Designing a small helical binder for a Planctomycetota secreted protein

How does a helical protein grip a surface that mixes exposed hydrophobic side chains, backbone polar groups and a positive charge? Covering the hydrophobic groups can pay, but every polar group taken out of water needs a new partner. That is the problem posed by this site, a patch of strands and loops on a secreted protein from Planctomycetota.

Target sequence: MFRQNHLSSTAAVCAVLASAPGALAATHVVHFDTLPGGVLPNNFISELVDVTVGPYTDTIGNVCAPTAFGVAAIASQPFPGCTAGSPPNQLIARSVLVDFDMTDFATQVGGPVKRLMVKYHRITGNVQFSVNGVCFTRPTFGALPNGVYGGVKYKDNGCRIRLRRKPAFITQFSIGGALLAIDDVKANG

Starting binder, 85 residues: MREEMFKFLVQVAGLTKDEAEAIIKAMDYQMKKAGRPPVGEVQTEEDFKPLMKILAGLLQGMGVQLTPEEAQRKFEEFVEELKSQ

Predicted complex (target, then binder):
Amino acid sequence: MFRQNHLSSTAAVCAVLASAPGALAATHVVHFDTLPGGVLPNNFISELVDVTVGPYTDTIGNVCAPTAFGVAAIASQPFPGCTAGSPPNQLIARSVLVDFDMTDFATQVGGPVKRLMVKYHRITGNVQFSVNGVCFTRPTFGALPNGVYGGVKYKDNGCRIRLRRKPAFITQFSIGGALLAIDDVKANG
Amino acid sequence: MREEMFKFLVQVAGLTKDEAEAIIKAMDYQMKKAGRPPVGEVQTEEDFKPLMKILAGLLQGMGVQLTPEEAQRKFEEFVEELKSQ
């Protein structure tokens, strides 16, 4: 696969890095496509990011006090919604909160994470979200107003949550629900 | 077959009613994408086999580990139990 990074991923990569100011890639995506179908362990690695599956808070509010602990699993048949209808795989959070190691994201993007986007589809039930220690459960992500939480600008369009430094870097991020499909998690440095 | 599927999902697969409804809607969607009848209108083996493959794949996402063949067997056994009450 090293040669499949194409074009100049060998000695030219070293030369490019030395000679291409401002051209360094600062994007990293977790898309779950390499994971086997079915139940996942509560700790796994996807695209070089540690992912931790933990308990879920079903109670609507701003207090993340766990009420359930289900499973995360890879579905080989997609649920209908905002995520792409064909494989690649979807991560299904069934009464779990899925935490993405933001230090691993920062390593992959080459610095502190300034932006994060998550593609999702709420299948049924409540959804949970946290960023930089601020946590909430809502009937939908749209029920949380756009604004700043934990120093991070939050926007939701019904299919994607977008987070942006304002002024804090994104140092903690988790997402889950009673039954929530998650497709891509993309970070930018 | 829609009612039998709903009961199967709740009673045998251990889903909540909301989860079972979500699975049936997803099965209807995937069957429609494949040009096949929705769950409640499946009458032939030709359509039942893809339905069981779709069901098994969706149930993987719920943490329910069934092959399409196991799902078919368990569903057929369940329907027979309902008939023999």
């Amino acid at each position: 696969m090293f040669r499949q990074n194409h074009l100049s991923s060998t000695a030219a990569v070293c030369a490019v890095l030395a000679s291409a100011p401002g051209a360094l890639a600062a994007t990293h995506v977790v898309h779950f496509d390499t994971l086997p179908g079915g139940v996942l362990p509560n700790n796994f690695i996807s695209e070089l990011v540690d992912v931790t599956v933990g308990p879920y808070t079903d109670t609507i509010g701003n207090v993340c006090a766990p009420t359930a602990f289900g499973v995360a699993a890879i579905a080989s048949q997609p649920f209908p919604g905002c995520t792409a209808g064909s494989p690649p795989n979807q991560l299904i959070a069934r009464s779990v909160l899925v935490d993405f190691d933001m230090t691993d994201f920062a390593t992959q993007v080459g610095g502190p994470v300034k932006r994060l986007m998550v593609k999702y589809h709420r299948i049924t039930g409540n959804v949970q979200f946290s960023v930089n220690g601020v946590c909430f459960t809502r009937p939908t992500f749209g029920a949380l107003p756009n604004g700043v939480y934990g120093g991070v600008k939050y926007k939701d369009n019904g299919c994607r949550i977008r987070l942006r430094r304002k002024p804090a870097f994104i140092t903690q991020f988790s997402i889950g629900g009673a039954l929530l499909a998650i497709d891509d998690v993309k970070a930018n440095g | 077959m829609r009612e039998e599927m709903f009961k199967f999902l709740v009673q045998v697969a251990g889903l909540t009613k909301d989860e079972a409804e979500a699975i049936i809607k997803a099965m209807d969607y995937q069957m429609k994408k494949a040009g096949r009848p929705p769950v409640g209108e499946v009458q032939t083996e030709e359509d039942f086999k893809p339905l069981m493959k779709i069901l098994a794949g969706l149930l993987q996402g719920m943490g329910v580990q069934l092959t399409p063949e196991e799902a078919q067997r368990k569903f057929e056994e369940f329907v027979e139990e309902l008939k023999s009450q």

All structures here are computed, and every effect on binding is a prediction drawn from them, not a measurement.

At the start, binder helix 2 lays I23, A26, Y29 and Q30 along the target loop containing P78, F79 and P80, while its E19 forms a salt bridge with target R94. From helix 3, L58 rests on target Q77 and F79, Q60 hydrogen-bonds to S76, and M62 meets R94 and L179. Each trial modifies the running best, initially this design.

Trial 1. Under M62W, predicted affinity for the target goes down. In binder helix 3, methionine lies against target R94 and L179, and its backbone hydrogen-bonds to R94. Tryptophan keeps the packing and reaches F79 but loses that bond. New hydrogen bonds appear at binder G57 and Q65, while Q60 leaves target G38. The rigid ring probably shifts the local backbone at a cost the added contacts do not repay.

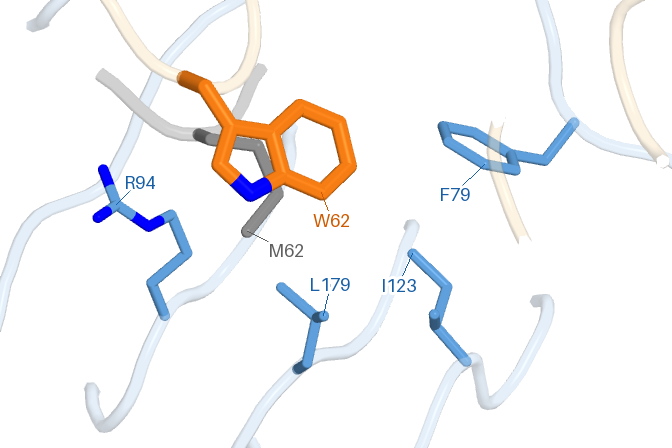
M62W near target F79, R94 and L179, with the old side chain in gray, the new one in orange and target residues in blue. Here and below, any dashes link polar atoms that lie close in one sampled model; the text counts only contacts that most of the models share.

Trial 2. Bearing G63W, the binder is predicted to bind less strongly. This loop glycine only grazes target V39, V71 and A73, whereas tryptophan packs against them and R94. Despite gains elsewhere too, binder Q60 loses its bond to the target S76 backbone, and M62 loses its bond to R94. Filling this space seems to disturb the neighboring polar contacts.

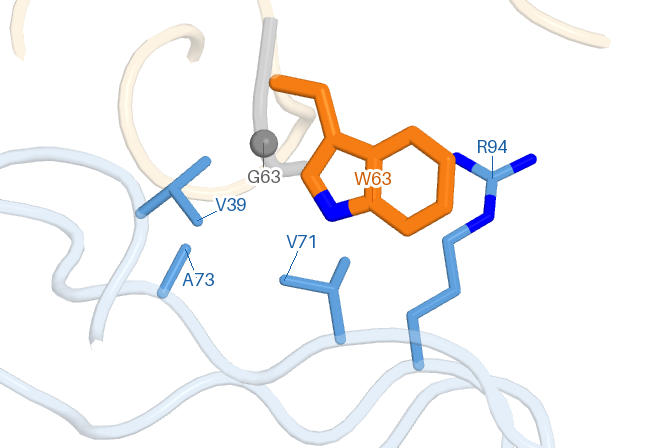
G63W with target V39, V71, A73 and R94.

Trial 3. Engagement of the target by the Q30Y variant is predicted to intensify. In binder helix 2, glutamine touches target P78 and hydrogen-bonds to its backbone. Tyrosine keeps both interactions, adds a hydrogen bond to Q77, and packs against Q77 and P80. A ring tipped with a hydroxyl plausibly suits a loop offering both prolines and polar groups. Q30Y joins the running best.

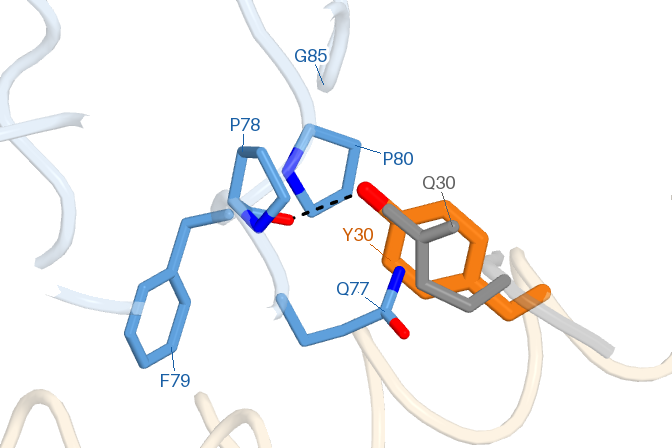
Q30Y beside target Q77, P78, F79 and P80.

Trial 4. In terms of predicted binding, R73K is neither a clear gain nor a clear loss. Neither side chain at this position in binder helix 4 makes lasting contact with the target, and the charge is conserved. The running best keeps arginine.

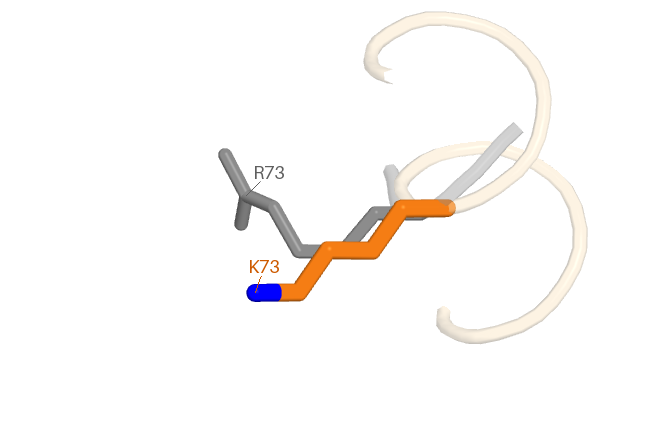
R73K, with no target residue near enough to draw.

Trial 5. My guess from the model is that I23W weakens binding greatly. Isoleucine in binder helix 2 sits against target F79; with tryptophan, the binder cannot be placed reliably. The larger ring may simply not fit, though there are no trustworthy contacts to confirm this.

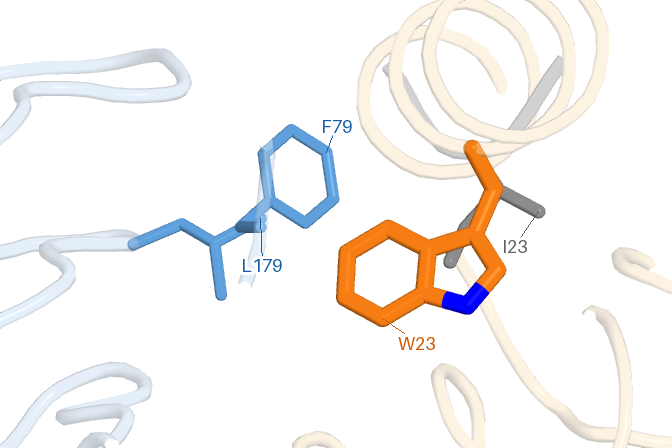
I23W with target F79 and L179.

Trial 6. Under E19Q, predicted affinity falls sharply. Binder E19 pairs with target R94, whereas glutamine only brushes R94 and L179. The two side chains are similar in size, which points to the lost negative charge as the cause.

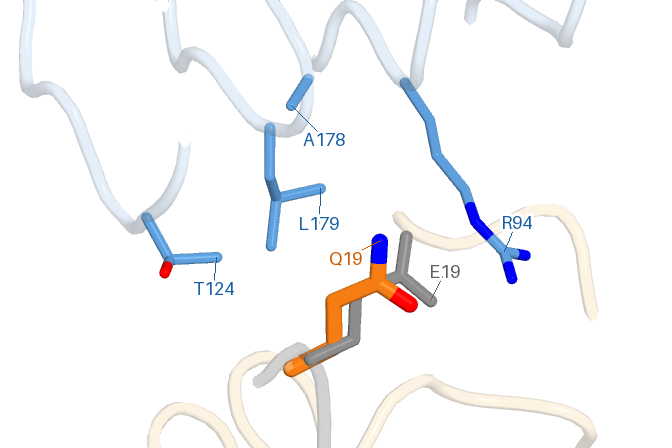
E19Q with target R94, T124, A178 and L179.

Trial 7. Bearing D18V+E19Y+I54V+L58I, the binder is expected to bind far less strongly. No dependable complex emerges. Binder D18 and I54 start with only marginal contacts, to target T124 and Q77 respectively, while L58 packs against Q77 and F79. Losing the E19 salt bridge is a likely contributor, but the effects cannot be separated.

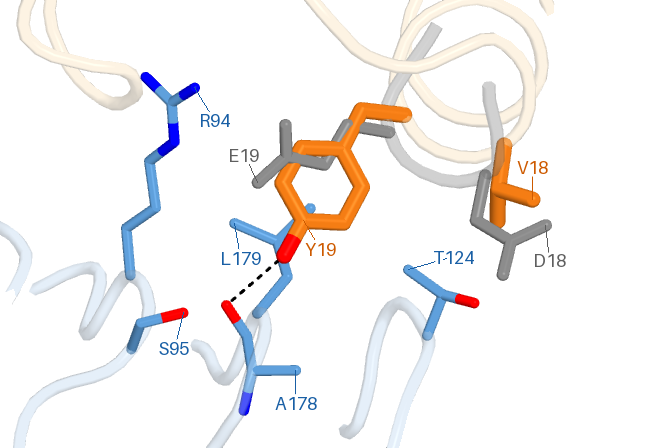
E19Y+D18V near target R94, T124 and L179.

Trial 8. Modeled engagement by the E19L variant wanes markedly. Leucine packs against target L179 but cannot pair with R94. That arginine also loses a hydrogen bond from the binder G14 backbone and its packing with M62, which now reaches F79. Hydrophobic contact appears to be a poor substitute for the charge pair.

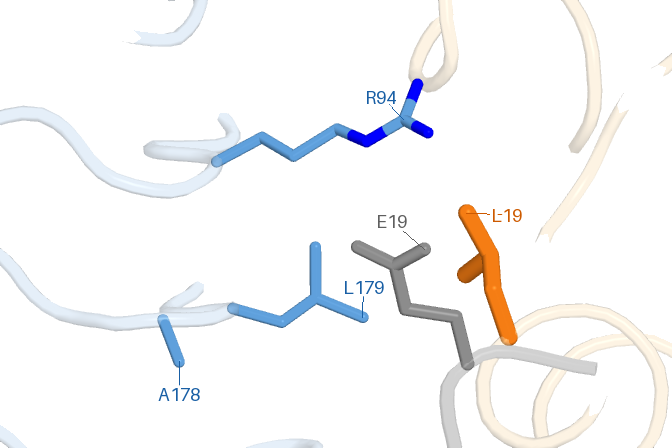
E19L with target R94, A178 and L179.

Trial 9. In terms of predicted binding, Q11E+A26I+M31Q+V64I improves on the running best. Binder positions 11 and 31 have no stable target contact before or after, and the new I64 just reaches target R94. In helix 2, I26 covers F79 and P80 as alanine did, presumably more fully. Binder A22 and I54 gain packing against target T124 and Q77 respectively, while the G14 bond to R94 and the Q60 contact with G37 disappear. A26I is a plausible contributor, but no replacement is tested alone. All four are carried forward.

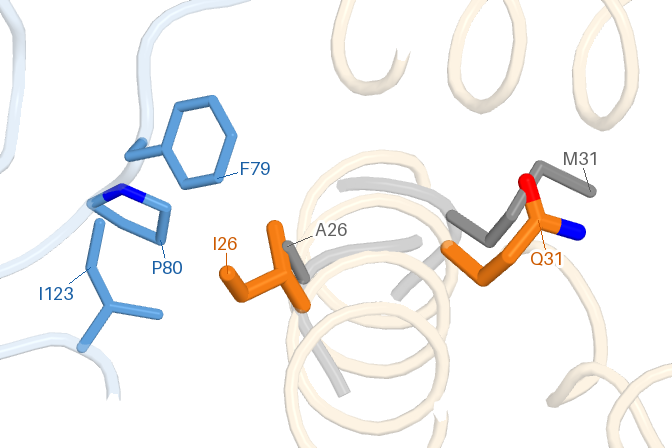
A26I+M31Q, with target F79, P80 and I123.

Trial 10. I expect from the model that G57S+G61R+M62A+I64D weakens binding severely. The variant has no reliable placement. Both glycines in binder helix 3 skim the target, G57 near A75 to Q77 and G61 near A73 to A75, F79 and I92, so larger residues may collide. Alanine also removes most of the side chain that meets R94 and L179, and aspartate puts a charge in the following loop. Any of these could matter.

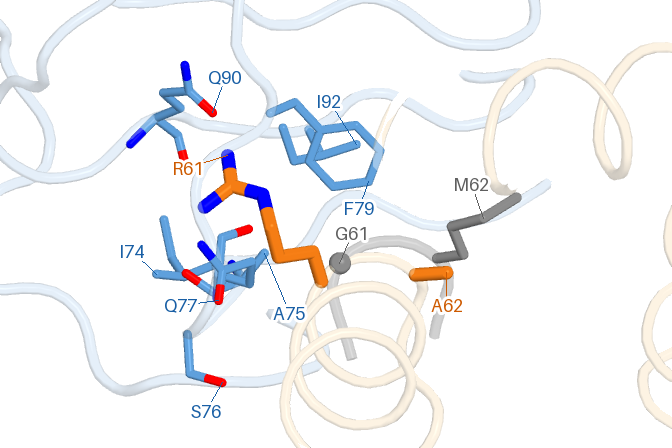
G61R+M62A, laid onto the earlier design's pose, near target I74, A75, F79 and I92.

Trial 11. Under L58M, computed affinity drops. Both residues pack against target Q77 and F79 from binder helix 3, and Q60 even regains target G37. The contacts do not explain the loss; perhaps the more flexible methionine costs more to hold still.

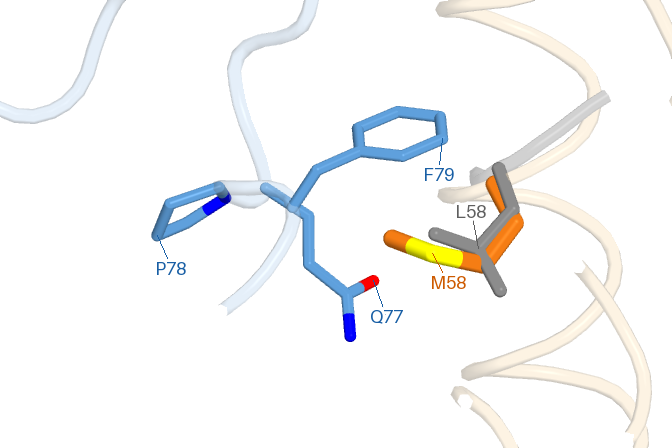
L58M with target Q77, P78 and F79.

Trial 12. Bearing D18T, the binder is predicted to hold the target less strongly. Aspartate in helix 2 hardly reaches target T124, while threonine packs against it, and binder Q60 again touches target G37. These gains leave the decline unexplained, although threonine's modest helix preference could contribute.

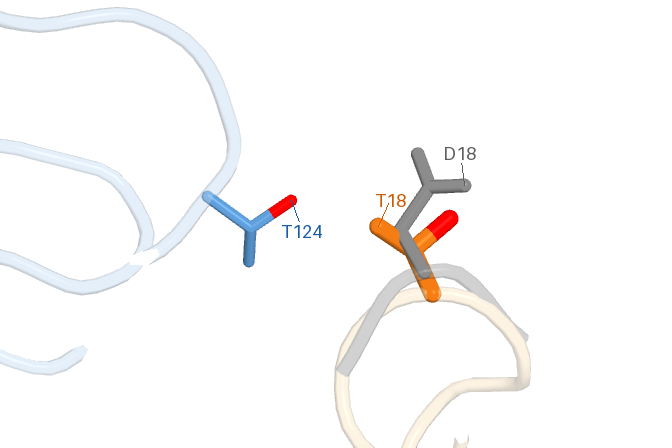
D18T beside target T124.

Trial 13. Engagement by the L15I+A22E+Y29I+M62N variant is predicted to wane steeply. The model finds no convincing arrangement. Beforehand, binder loop residue L15 grazes target R94, A22 packs against T124, Y29 against P80, and M62 against R94 and L179. Putting charged or polar groups into packed positions may be costly, but no single replacement can be blamed.

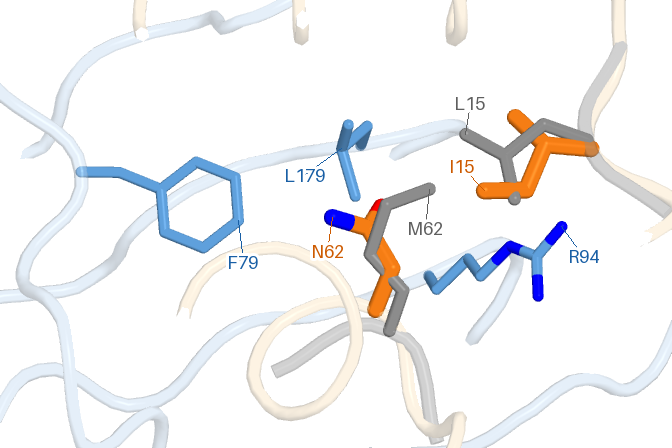
M62N+L15I, laid onto the earlier design's pose, with target F79, R94 and L179.

Trial 14. In terms of predicted binding, G14L+E19Q+Y30F+I64K is a large step backward. No credible pose is found. Binder Y30 loses the hydroxyl available to target Q77 and P78, and loop positions 14 and 64, both near R94, gain bulk and positive charge respectively. Since E19Q alone is very damaging in trial 6, this says little about the other replacements.

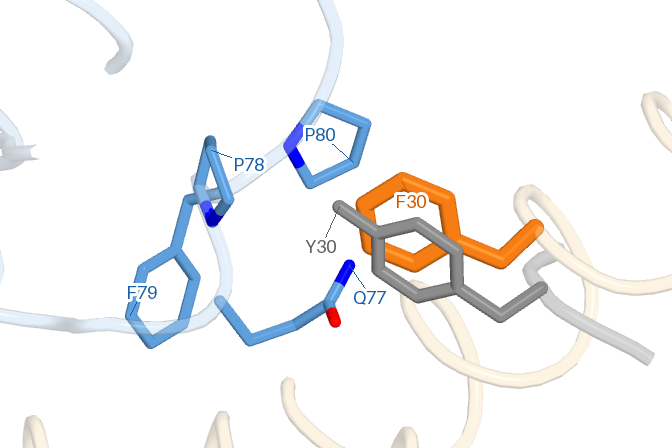
Y30F with target Q77, P78, F79 and P80.

Trial 15. My guess, again from the model, is that E19Q weakens binding greatly, now in the running best from trial 9. This time binder Q19 does hydrogen-bond to target R94. A neutral hydrogen bond apparently cannot replace the salt bridge.

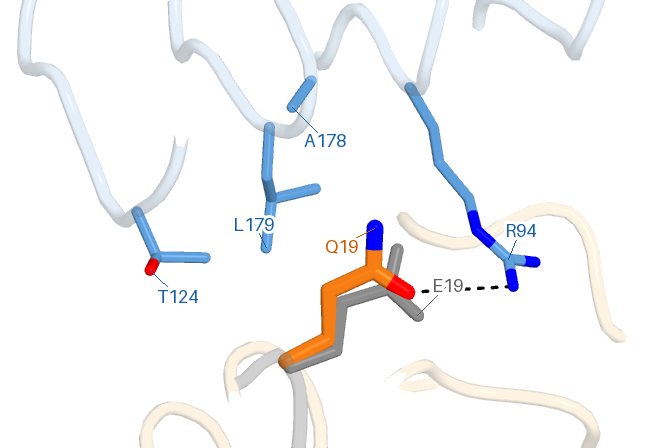
E19Q near target R94, T124, A178 and L179.

The best design overall comes from trial 9. It carries Q11E+A26I+Q30Y+M31Q+V64I, has a confidently modeled interface, and is predicted to bind far better than the start.

Final binder: MREEMFKFLVEVAGLTKDEAEAIIKIMDYYQKKAGRPPVGEVQTEEDFKPLMKILAGLLQGMGIQLTPEEAQRKFEEFVEELKSQ

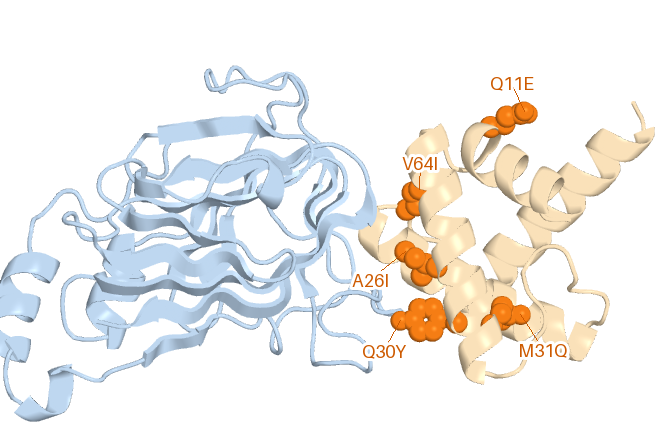
The final complex, with the target in pale blue, the binder in pale orange and side chains that differ from the start as orange spheres.

What does this target want? The predictions favor a negative charge at binder position 19, facing target R94: every variant lacking that glutamate fares much worse. Along the target's Q77 to P80 loop, they favor tyrosine at 30, which combines packing with hydrogen bonds, and aliphatic side chains around F79, namely I23, L58 and, less certainly, I26. Binder M62 fits against R94 and L179, while Q60 supplies hydrogen bonds to S76. Binder A22, Y29 and I54 complete the packing, though none is tested alone.

The predictions disfavor tryptophan at 23, 62 or 63, methionine at 58 and threonine at 18. Keeping glycine at 57 and 61 is prudent, on weaker evidence. Added contact is not enough here: the models favor it where the existing salt bridge and nearby hydrogen bonds survive, and even then it guarantees no gain.